Engineer: A phenylalanine on a helix stands out in this site, amid leucines and many acidic side chains. The target is an FeS cluster biogenesis domain-containing protein from Bacteriovoracales, and the binder is an antibody Fv, numbered sequentially along each chain.

Target: MENQSDNAQQSEHYNIDRSQVVLPQLTFTQVAQDQLNLMLENDFTLQGKYLRILISGKGCEGFKYSIGFHNLNDDDFLIPVPCMDIEVIIDPFTAFYLGETLIDYQFNYINDEEGFVVTNKQQEEFQGKFWRKDKTKIPPKAEAL

Starting VH and VL: VH: QVQLQESGPGLVKPSETLSLTCTVSGFSISHSNLHWVRQAPGKGLEWLGVILPLGITFYNTPFTSRLTISVDTSKNQFSLKLSSVTAADTAVYYCARSRGHAIKHWGQGTLVTVSS VL: EIVLTQSPDFQSVTPKEKVTITCRASQSIDYDLHWYQQKPDQSPKLLIKHARFSESGIPSRFSGSGSGTDFTLTINSLEAEDAATYYCQQDSSFPRTFGQGTKLEIK

Predicted structure:
Amino acid sequence: MENQSDNAQQSEHYNIDRSQVVLPQLTFTQVAQDQLNLMLENDFTLQGKYLRILISGKGCEGFKYSIGFHNLNDDDFLIPVPCMDIEVIIDPFTAFYLGETLIDYQFNYINDEEGFVVTNKQQEEFQGKFWRKDKTKIPPKAEAL
Amino acid sequence: QVQLQESGPGLVKPSETLSLTCTVSGFSISHSNLHWVRQAPGKGLEWLGVILPLGITFYNTPFTSRLTISVDTSKNQFSLKLSSVTAADTAVYYCARSRGHAIKHWGQGTLVTVSS
Amino acid sequence: EIVLTQSPDFQSVTPKEKVTITCRASQSIDYDLHWYQQKPDQSPKLLIKHARFSESGIPSRFSGSGSGTDFTLTINSLEAEDAATYYCQQDSSFPRTFGQGTKLEIK
Repeated sequence: MENQSDNAQQSEHYNIDRSQVVLPQLTFTQVAQDQLNLMLENDFTLQGKYLRILISGKGCEGFKYSIGFHNLNDDDFLIPVPCMDIEVIIDPFTAFYLGETLIDYQFNYINDEEGFVVTNKQQEEFQGKFWRKDKTKIPPKAEAL
Repeated sequence: QVQLQESGPGLVKPSETLSLTCTVSGFSISHSNLHWVRQAPGKGLEWLGVILPLGITFYNTPFTSRLTISVDTSKNQFSLKLSSVTAADTAVYYCARSRGHAIKHWGQGTLVTVSS
Repeated sequence: EIVLTQSPDFQSVTPKEKVTITCRASQSIDYDLHWYQQKPDQSPKLLIKHARFSESGIPSRFSGSGSGTDFTLTINSLEAEDAATYYCQQDSSFPRTFGQGTKLEIK
């Protein structure tokens, strides 16, 4: 037990200096693009929603990600994806860590599962817990207003 | 390169039906929101209606009895029909596109004059 | 039906001044407000989406703020080419609606 808690994770997510966050560069595979177009074509309830990428947790192999359609939140960044004419929303914490990131769509024939897969090109830099000693890898805090 | 172009008669007689076509390219018509917006001379923008994917339509309240928006995906076109026109329907008509968000892509607009 | 009321209707402005245009909604629309610029004899051009996000290619002097019912478009150093009519538009509910417009002219 130990290297992760709700309090620590929530603390890292709040009060981030948005001006110091470099926006990620997102690449979508053709399979991911085709799947997103099918979803948007067949589900009008997605109107007015945005594709959200989120760090949903962390394990010893680095960050875990989730992706889905959500409403816009107060502190979201908006990342245009010109090849698809859509926008991605990303909270400041996730945006700080994504860097260059690939979004794919994959199948798992063993359990008949399929879904989007988020691959951060720098994922190995966040394995374990010792990387946190490098202060440049911790989200900068905004000054109190 | 996304393009929308309006076409149709520039002059329509009162009581007749105004009919316009918008020809599109550079995007998938089947999962776009497709709008008609007009602007009377010297006046502001007036939203007329939209057709969503799967053919769902919403019309501005004053036009619900007179307005029809339709899509022909095989021709990459969508159209507006406004029945029983009067001089008050004289305006520049724009077709426009959104994809679940703000209206980003606009046609050049076409002036339609309703006159005897 | 959501009514958007812009202020002012008209403003004559000196170049390099800061210009503020407001849009008030008759009910809360959260962040579902967009700003358009229209020059004479041209189609509207999207400037700001969802109250605060600049569209690609829009000069940095344009910014948007607000949520709920009160929204602001700011031009932080007016250029001569910014003489135009500005519209707010909501897409929180159907029908979609535009504000009545704000015309900016250069002194």

Analyst: All structures here are modelled, and every verdict on binding is a prediction from them, not a measurement.

Engineer: The first mutant is VH H31→K. This CDR-H1 histidine rests against target N37 and E41. How does lysine fare?

Analyst: It underperforms the start badly in silico, with no reliable bound arrangement. A positive charge near target E41 is apparently not enough, and lysine may fit poorly where the ring sat.

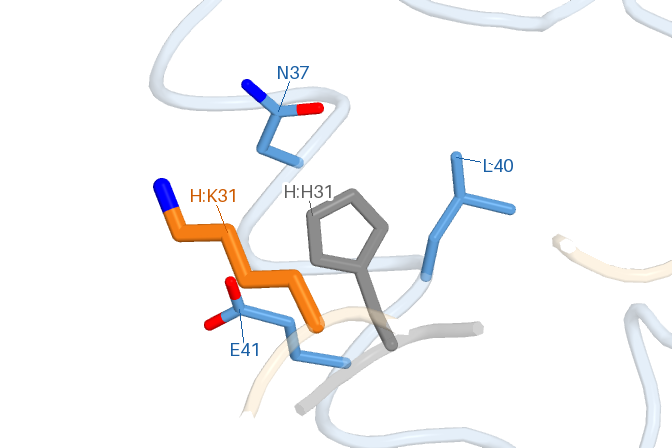
VH H31→K, with the old side chain gray, the new one orange, and target N37, L40 and E41 blue. Only one of the repeated predictions is pictured each time, with dashes for its possible hydrogen bonds; only those that persist from model to model count as bonds in the text.

Engineer: What about VH R99→P? The CDR-H3 arginine hydrogen-bonds to target N37 and the M84 backbone, and lies against I86.

Analyst: That is predicted to be very harmful, and no dependable complex emerges. Proline lacks arginine's reach and hydrogen-bond donors, and it may also bend the loop.

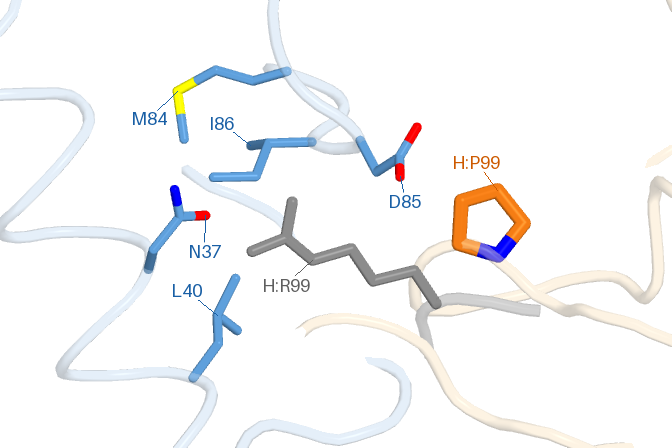
VH R99→P beside target N37, M84 and I86.

Engineer: Take VH N33→W + VL S54→L. The asparagine hydrogen-bonds to target Q47, while the serine has no lasting contact.

Analyst: The pair underperforms by a wide margin in silico, so the start remains the current lead. The placement is uncertain. Tryptophan could crowd a small polar contact, but the VL edit may contribute too.

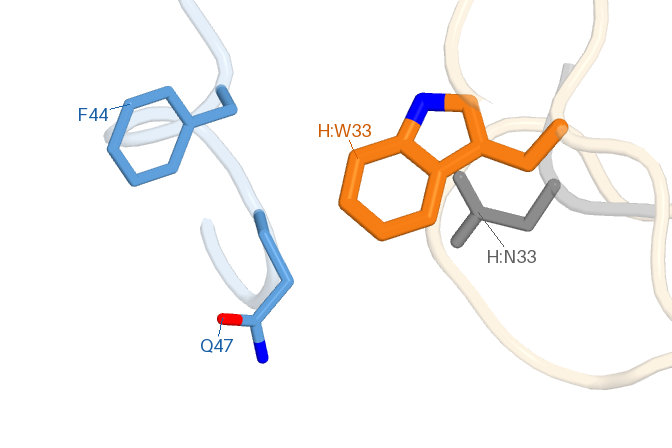
VH N33→W with target F44 and Q47.

Engineer: In CDR-H2, VH L54 only grazes target E41 and N42. What does VH L54→R do?

Analyst: It far outperforms the start in silico and becomes the current lead. Arginine lies along target E41 and hydrogen-bonds to N42, so a long, positive side chain seems to suit this polar, acidic stretch of helix. Elsewhere, VH L52 meets target Q47, VL Y31 meets target L72, and VL H50 trades target L72 for L78.

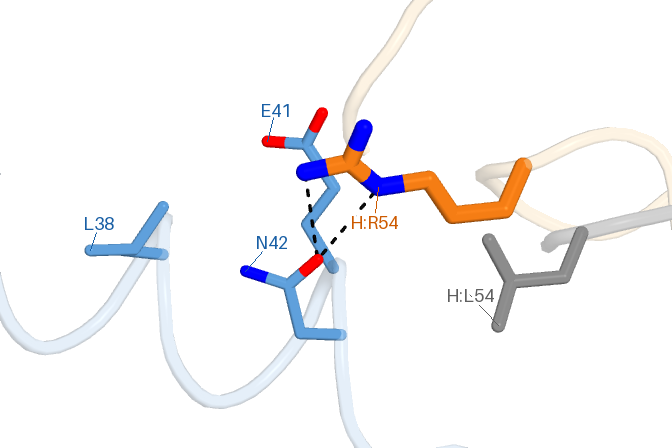
VH L54→R near target L38, E41 and N42.

Engineer: And VH R54→N, replacing the arginine that now engages target E41 and N42?

Analyst: It is predicted to be harmful, so arginine stays. Asparagine merely brushes target E41 and F44. Although polar, it is uncharged and probably too short to hold the bond to target N42.

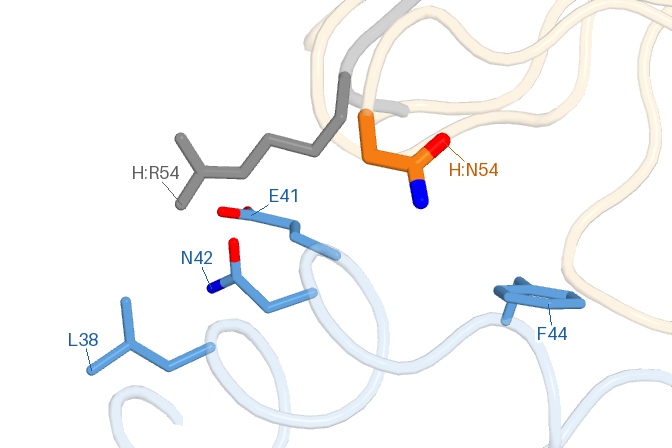
VH R54→N with target E41, N42 and F44.

Engineer: VH R97 in CDR-H3 presses against target D85 and forms a salt bridge with it. How about VH R97→V?

Analyst: In silico, it falls far below the current lead. Valine makes no persistent target contact, and VL K49 slips off target L78. The lost charge pair is the likely cause.

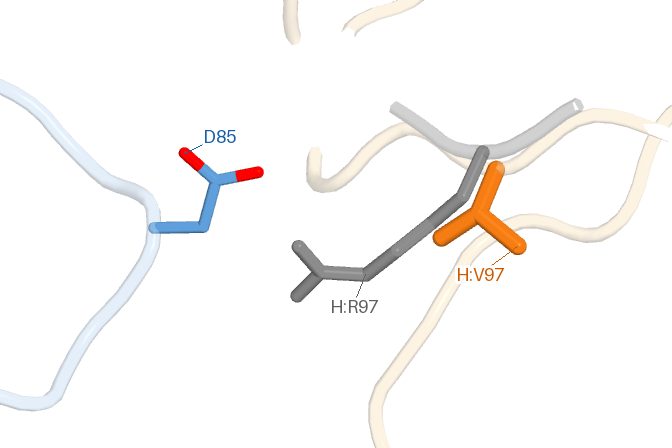
VH R97→V and target D85.

Engineer: Consider VH H105→S + VL R52→Q. The histidine skims target D85, and the CDR-L2 arginine hydrogen-bonds to the backbone of target N73, D74 and D76.

Analyst: Together they are predicted to be very harmful, with no trustworthy pose. Arginine can donate to several backbone carbonyls while complementing an acidic loop, which glutamine probably cannot match. Still, neither edit is tested alone.

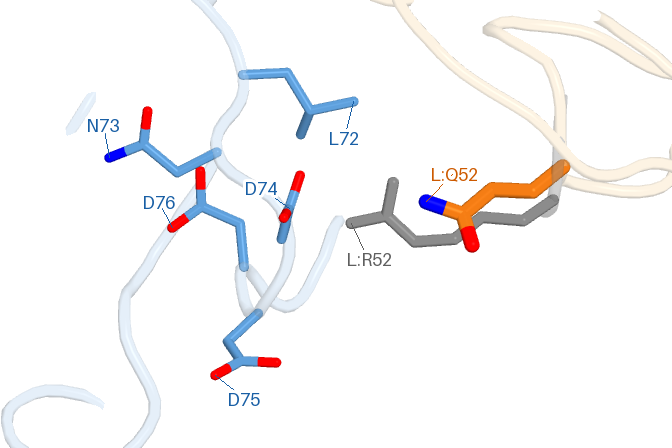
VL R52→Q beside target N73, D74 and D76.

Engineer: What of VH H31→F + VH R99→Y? The histidine touches target N37 and now hydrogen-bonds to E41. The arginine engages target N37, M84 and I86.

Analyst: This mutant underperforms severely in silico, and its docking is unresolved. Phenylalanine cannot make histidine's hydrogen bond, and tyrosine lacks arginine's charged, branched tip. Either loss could be responsible.

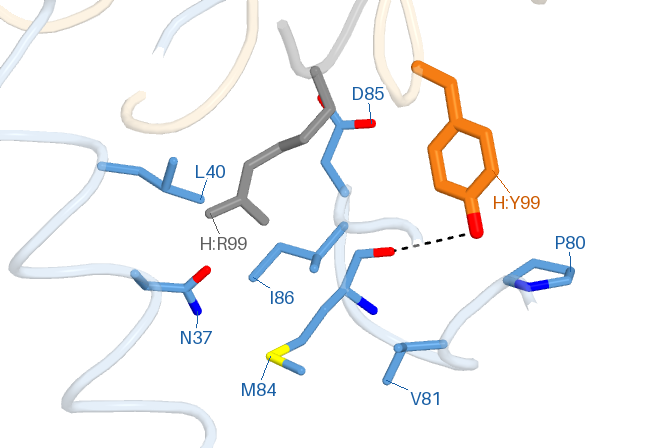
VH R99→Y among target N37, M84, D85 and I86.

Engineer: Next is VH R99→L + VL K49→S. The arginine has those same partners, and the framework lysine leans on target L78 and forms a salt bridge with E87.

Analyst: The prediction is again very harmful, without a credible complex to inspect. Removing positive side chains that make polar bonds to an acidic surface is a plausible cause, though I cannot divide the blame.

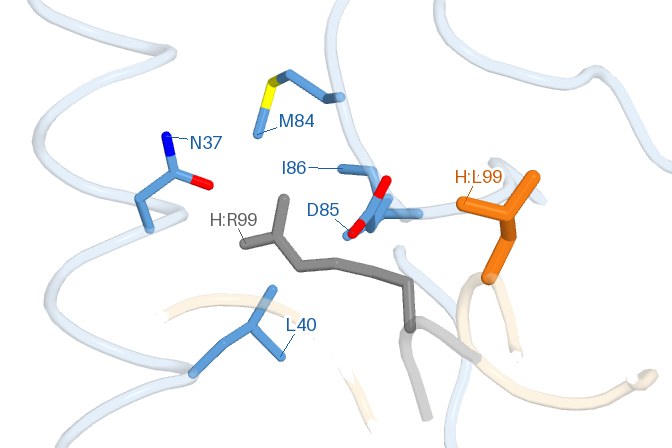
VH R99→L with target N37, M84, D85 and I86.

Engineer: How does VH N33→Y + VH I56→R compare? The asparagine bonds to target Q47, and the CDR-H2 isoleucine sits against target F44.

Analyst: It greatly underperforms the current lead in silico. With no settled pose, I can only suggest that tyrosine is too bulky near target Q47, or that arginine is a poor substitute for a compact hydrophobic contact on F44.

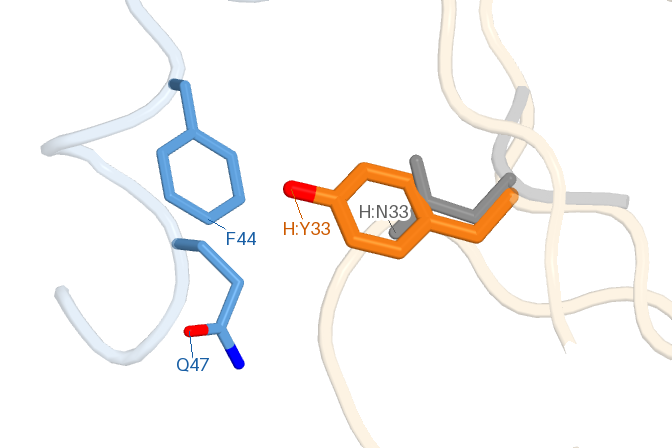
VH N33→Y near target F44 and Q47.

Engineer: VL D32 in CDR-L1 has no consistent contact with the target. What happens with VL D32→S?

Analyst: It is predicted to be helpful and joins VH R54 in the current lead. Serine makes no steady contact either, so contacts do not explain the gain. Less negative charge facing an acidic target is one possibility.

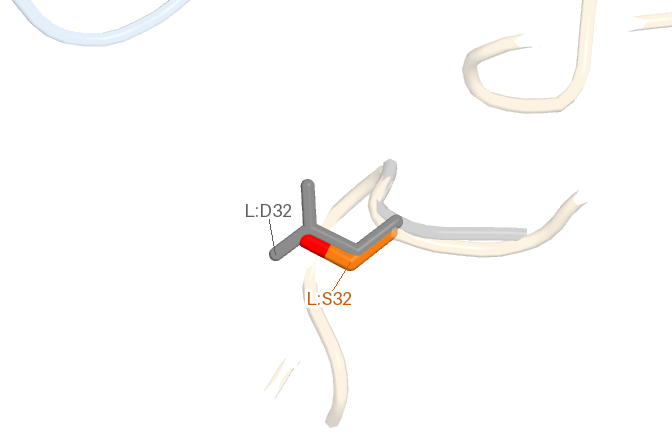
VL D32→S, with no target residue close enough to draw.

Engineer: Now VH H31→Y + VL K49→Y. The histidine touches target N37 and E41, hydrogen-bonding to the latter. The lysine lies against target E87 in a salt bridge.

Analyst: This pair underperforms heavily in silico. VH Y31 still touches target N37 and E41, and VL Y49 touches target L78 and E87, but the hydrogen bond and salt bridge are gone. VL Y31 also loses target L72, and VL H50 loses target L78. Aromatic packing seems not to repay the lost polar bonds.

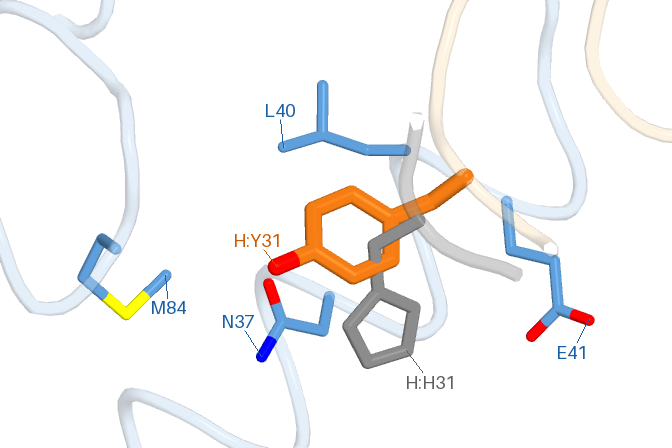
VH H31→Y beside target N37 and E41.

Engineer: And VH H31→R + VL H50→V? The VH histidine has the same partners. The VL histidine, in CDR-L2, hydrogen-bonds to target Y50 and nestles against it and L78.

Analyst: The combination is predicted to be harmful and is dropped. VH R31 keeps target N37 and E41 and forms a salt bridge with E41, so a positive residue can be accommodated there. However, valine retains only packing against target Y50, and VH R99 loses target I86. Those losses may outweigh the new bridge.

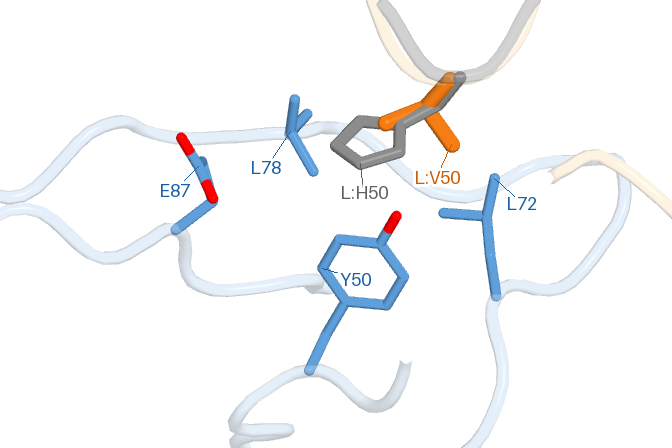
VL H50→V with target Y50, L72 and L78.

Engineer: What does VH R97→E do, at the salt bridge to target D85?

Analyst: It underperforms drastically in silico, leaving no convincing bound model. Glutamate would set like charges face to face. Together with the valine mutant, this suggests that the position needs its positive charge.

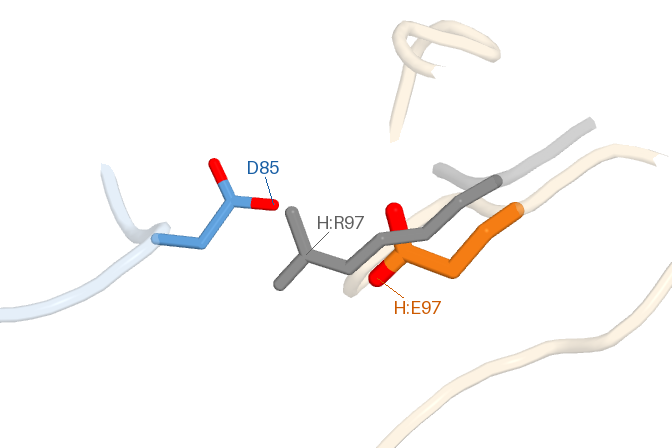
VH R97→E and target D85.

Engineer: Then VH I29→L + VH G100→Y. The CDR-H1 isoleucine has no stable target contact, and the CDR-H3 glycine only just reaches target Q47 in the current lead.

Analyst: This mutant outperforms the current lead in silico, and both edits are kept. Tyrosine settles against target L40, Q47 and I86, while leucine stays off the target. VL R52 gains packing against target D74, and VH H101 loses its packing against target K49. The ring plausibly covers a partly hydrophobic patch that glycine leaves open, although leucine could help indirectly.

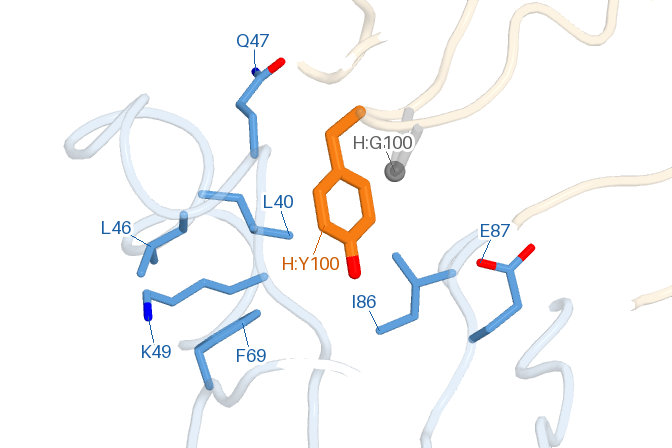
VH G100→Y among target L40, Q47 and I86.

Engineer: Which design ranks highest overall?

Analyst: The one carrying VH I29→L + VH L54→R + VH G100→Y + VL D32→S. It far outperforms the start in silico, and its interface is modelled with confidence.

Final VH and VL: VH: QVQLQESGPGLVKPSETLSLTCTVSGFSLSHSNLHWVRQAPGKGLEWLGVILPRGITFYNTPFTSRLTISVDTSKNQFSLKLSSVTAADTAVYYCARSRYHAIKHWGQGTLVTVSS VL: EIVLTQSPDFQSVTPKEKVTITCRASQSIDYSLHWYQQKPDQSPKLLIKHARFSESGIPSRFSGSGSGTDFTLTINSLEAEDAATYYCQQDSSFPRTFGQGTKLEIK

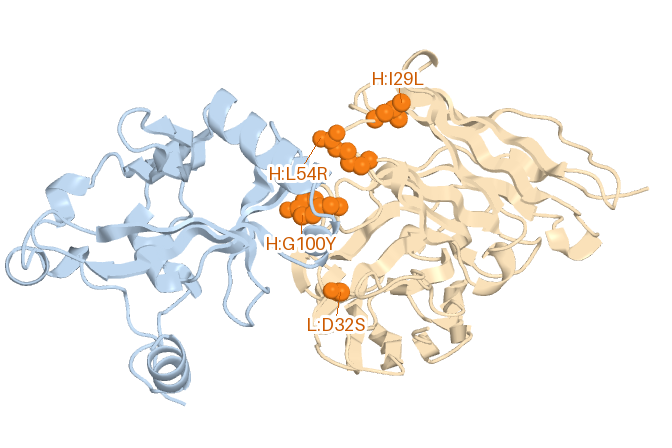
The whole final complex, with the target pale blue, the binder pale orange and the side chains that differ from the start as orange spheres.

Engineer: So what does this target want from a binder?

Analyst: The predictions favor long, positive side chains with specific partners: VH R97 at target D85, VH R54 at target E41 and N42, and VH R99 at target N37 and the M84 backbone. VL K49 at target E87 and VL R52 along the target's N73 to D76 loop fit that pattern, though their evidence comes from paired edits.

The preferred models also keep compact hydrogen-bonding residues: VH H31 at target E41, VH N33 at target Q47, and VL H50 at target Y50. Hydrophobic and aromatic side chains cover the nonpolar patches, with VH L52, I56 and F58 around target F44, VL F53 on target L72 and L78, and VH Y100 against target L40 and I86.

The predictions argue against acidic residues at VH 97 and VL 32, against shortening the interface arginines, and, less directly, against trading polar bonds for bulky rings. They favor adding reach where the existing side chain scarcely meets the target, while keeping the established bonds intact.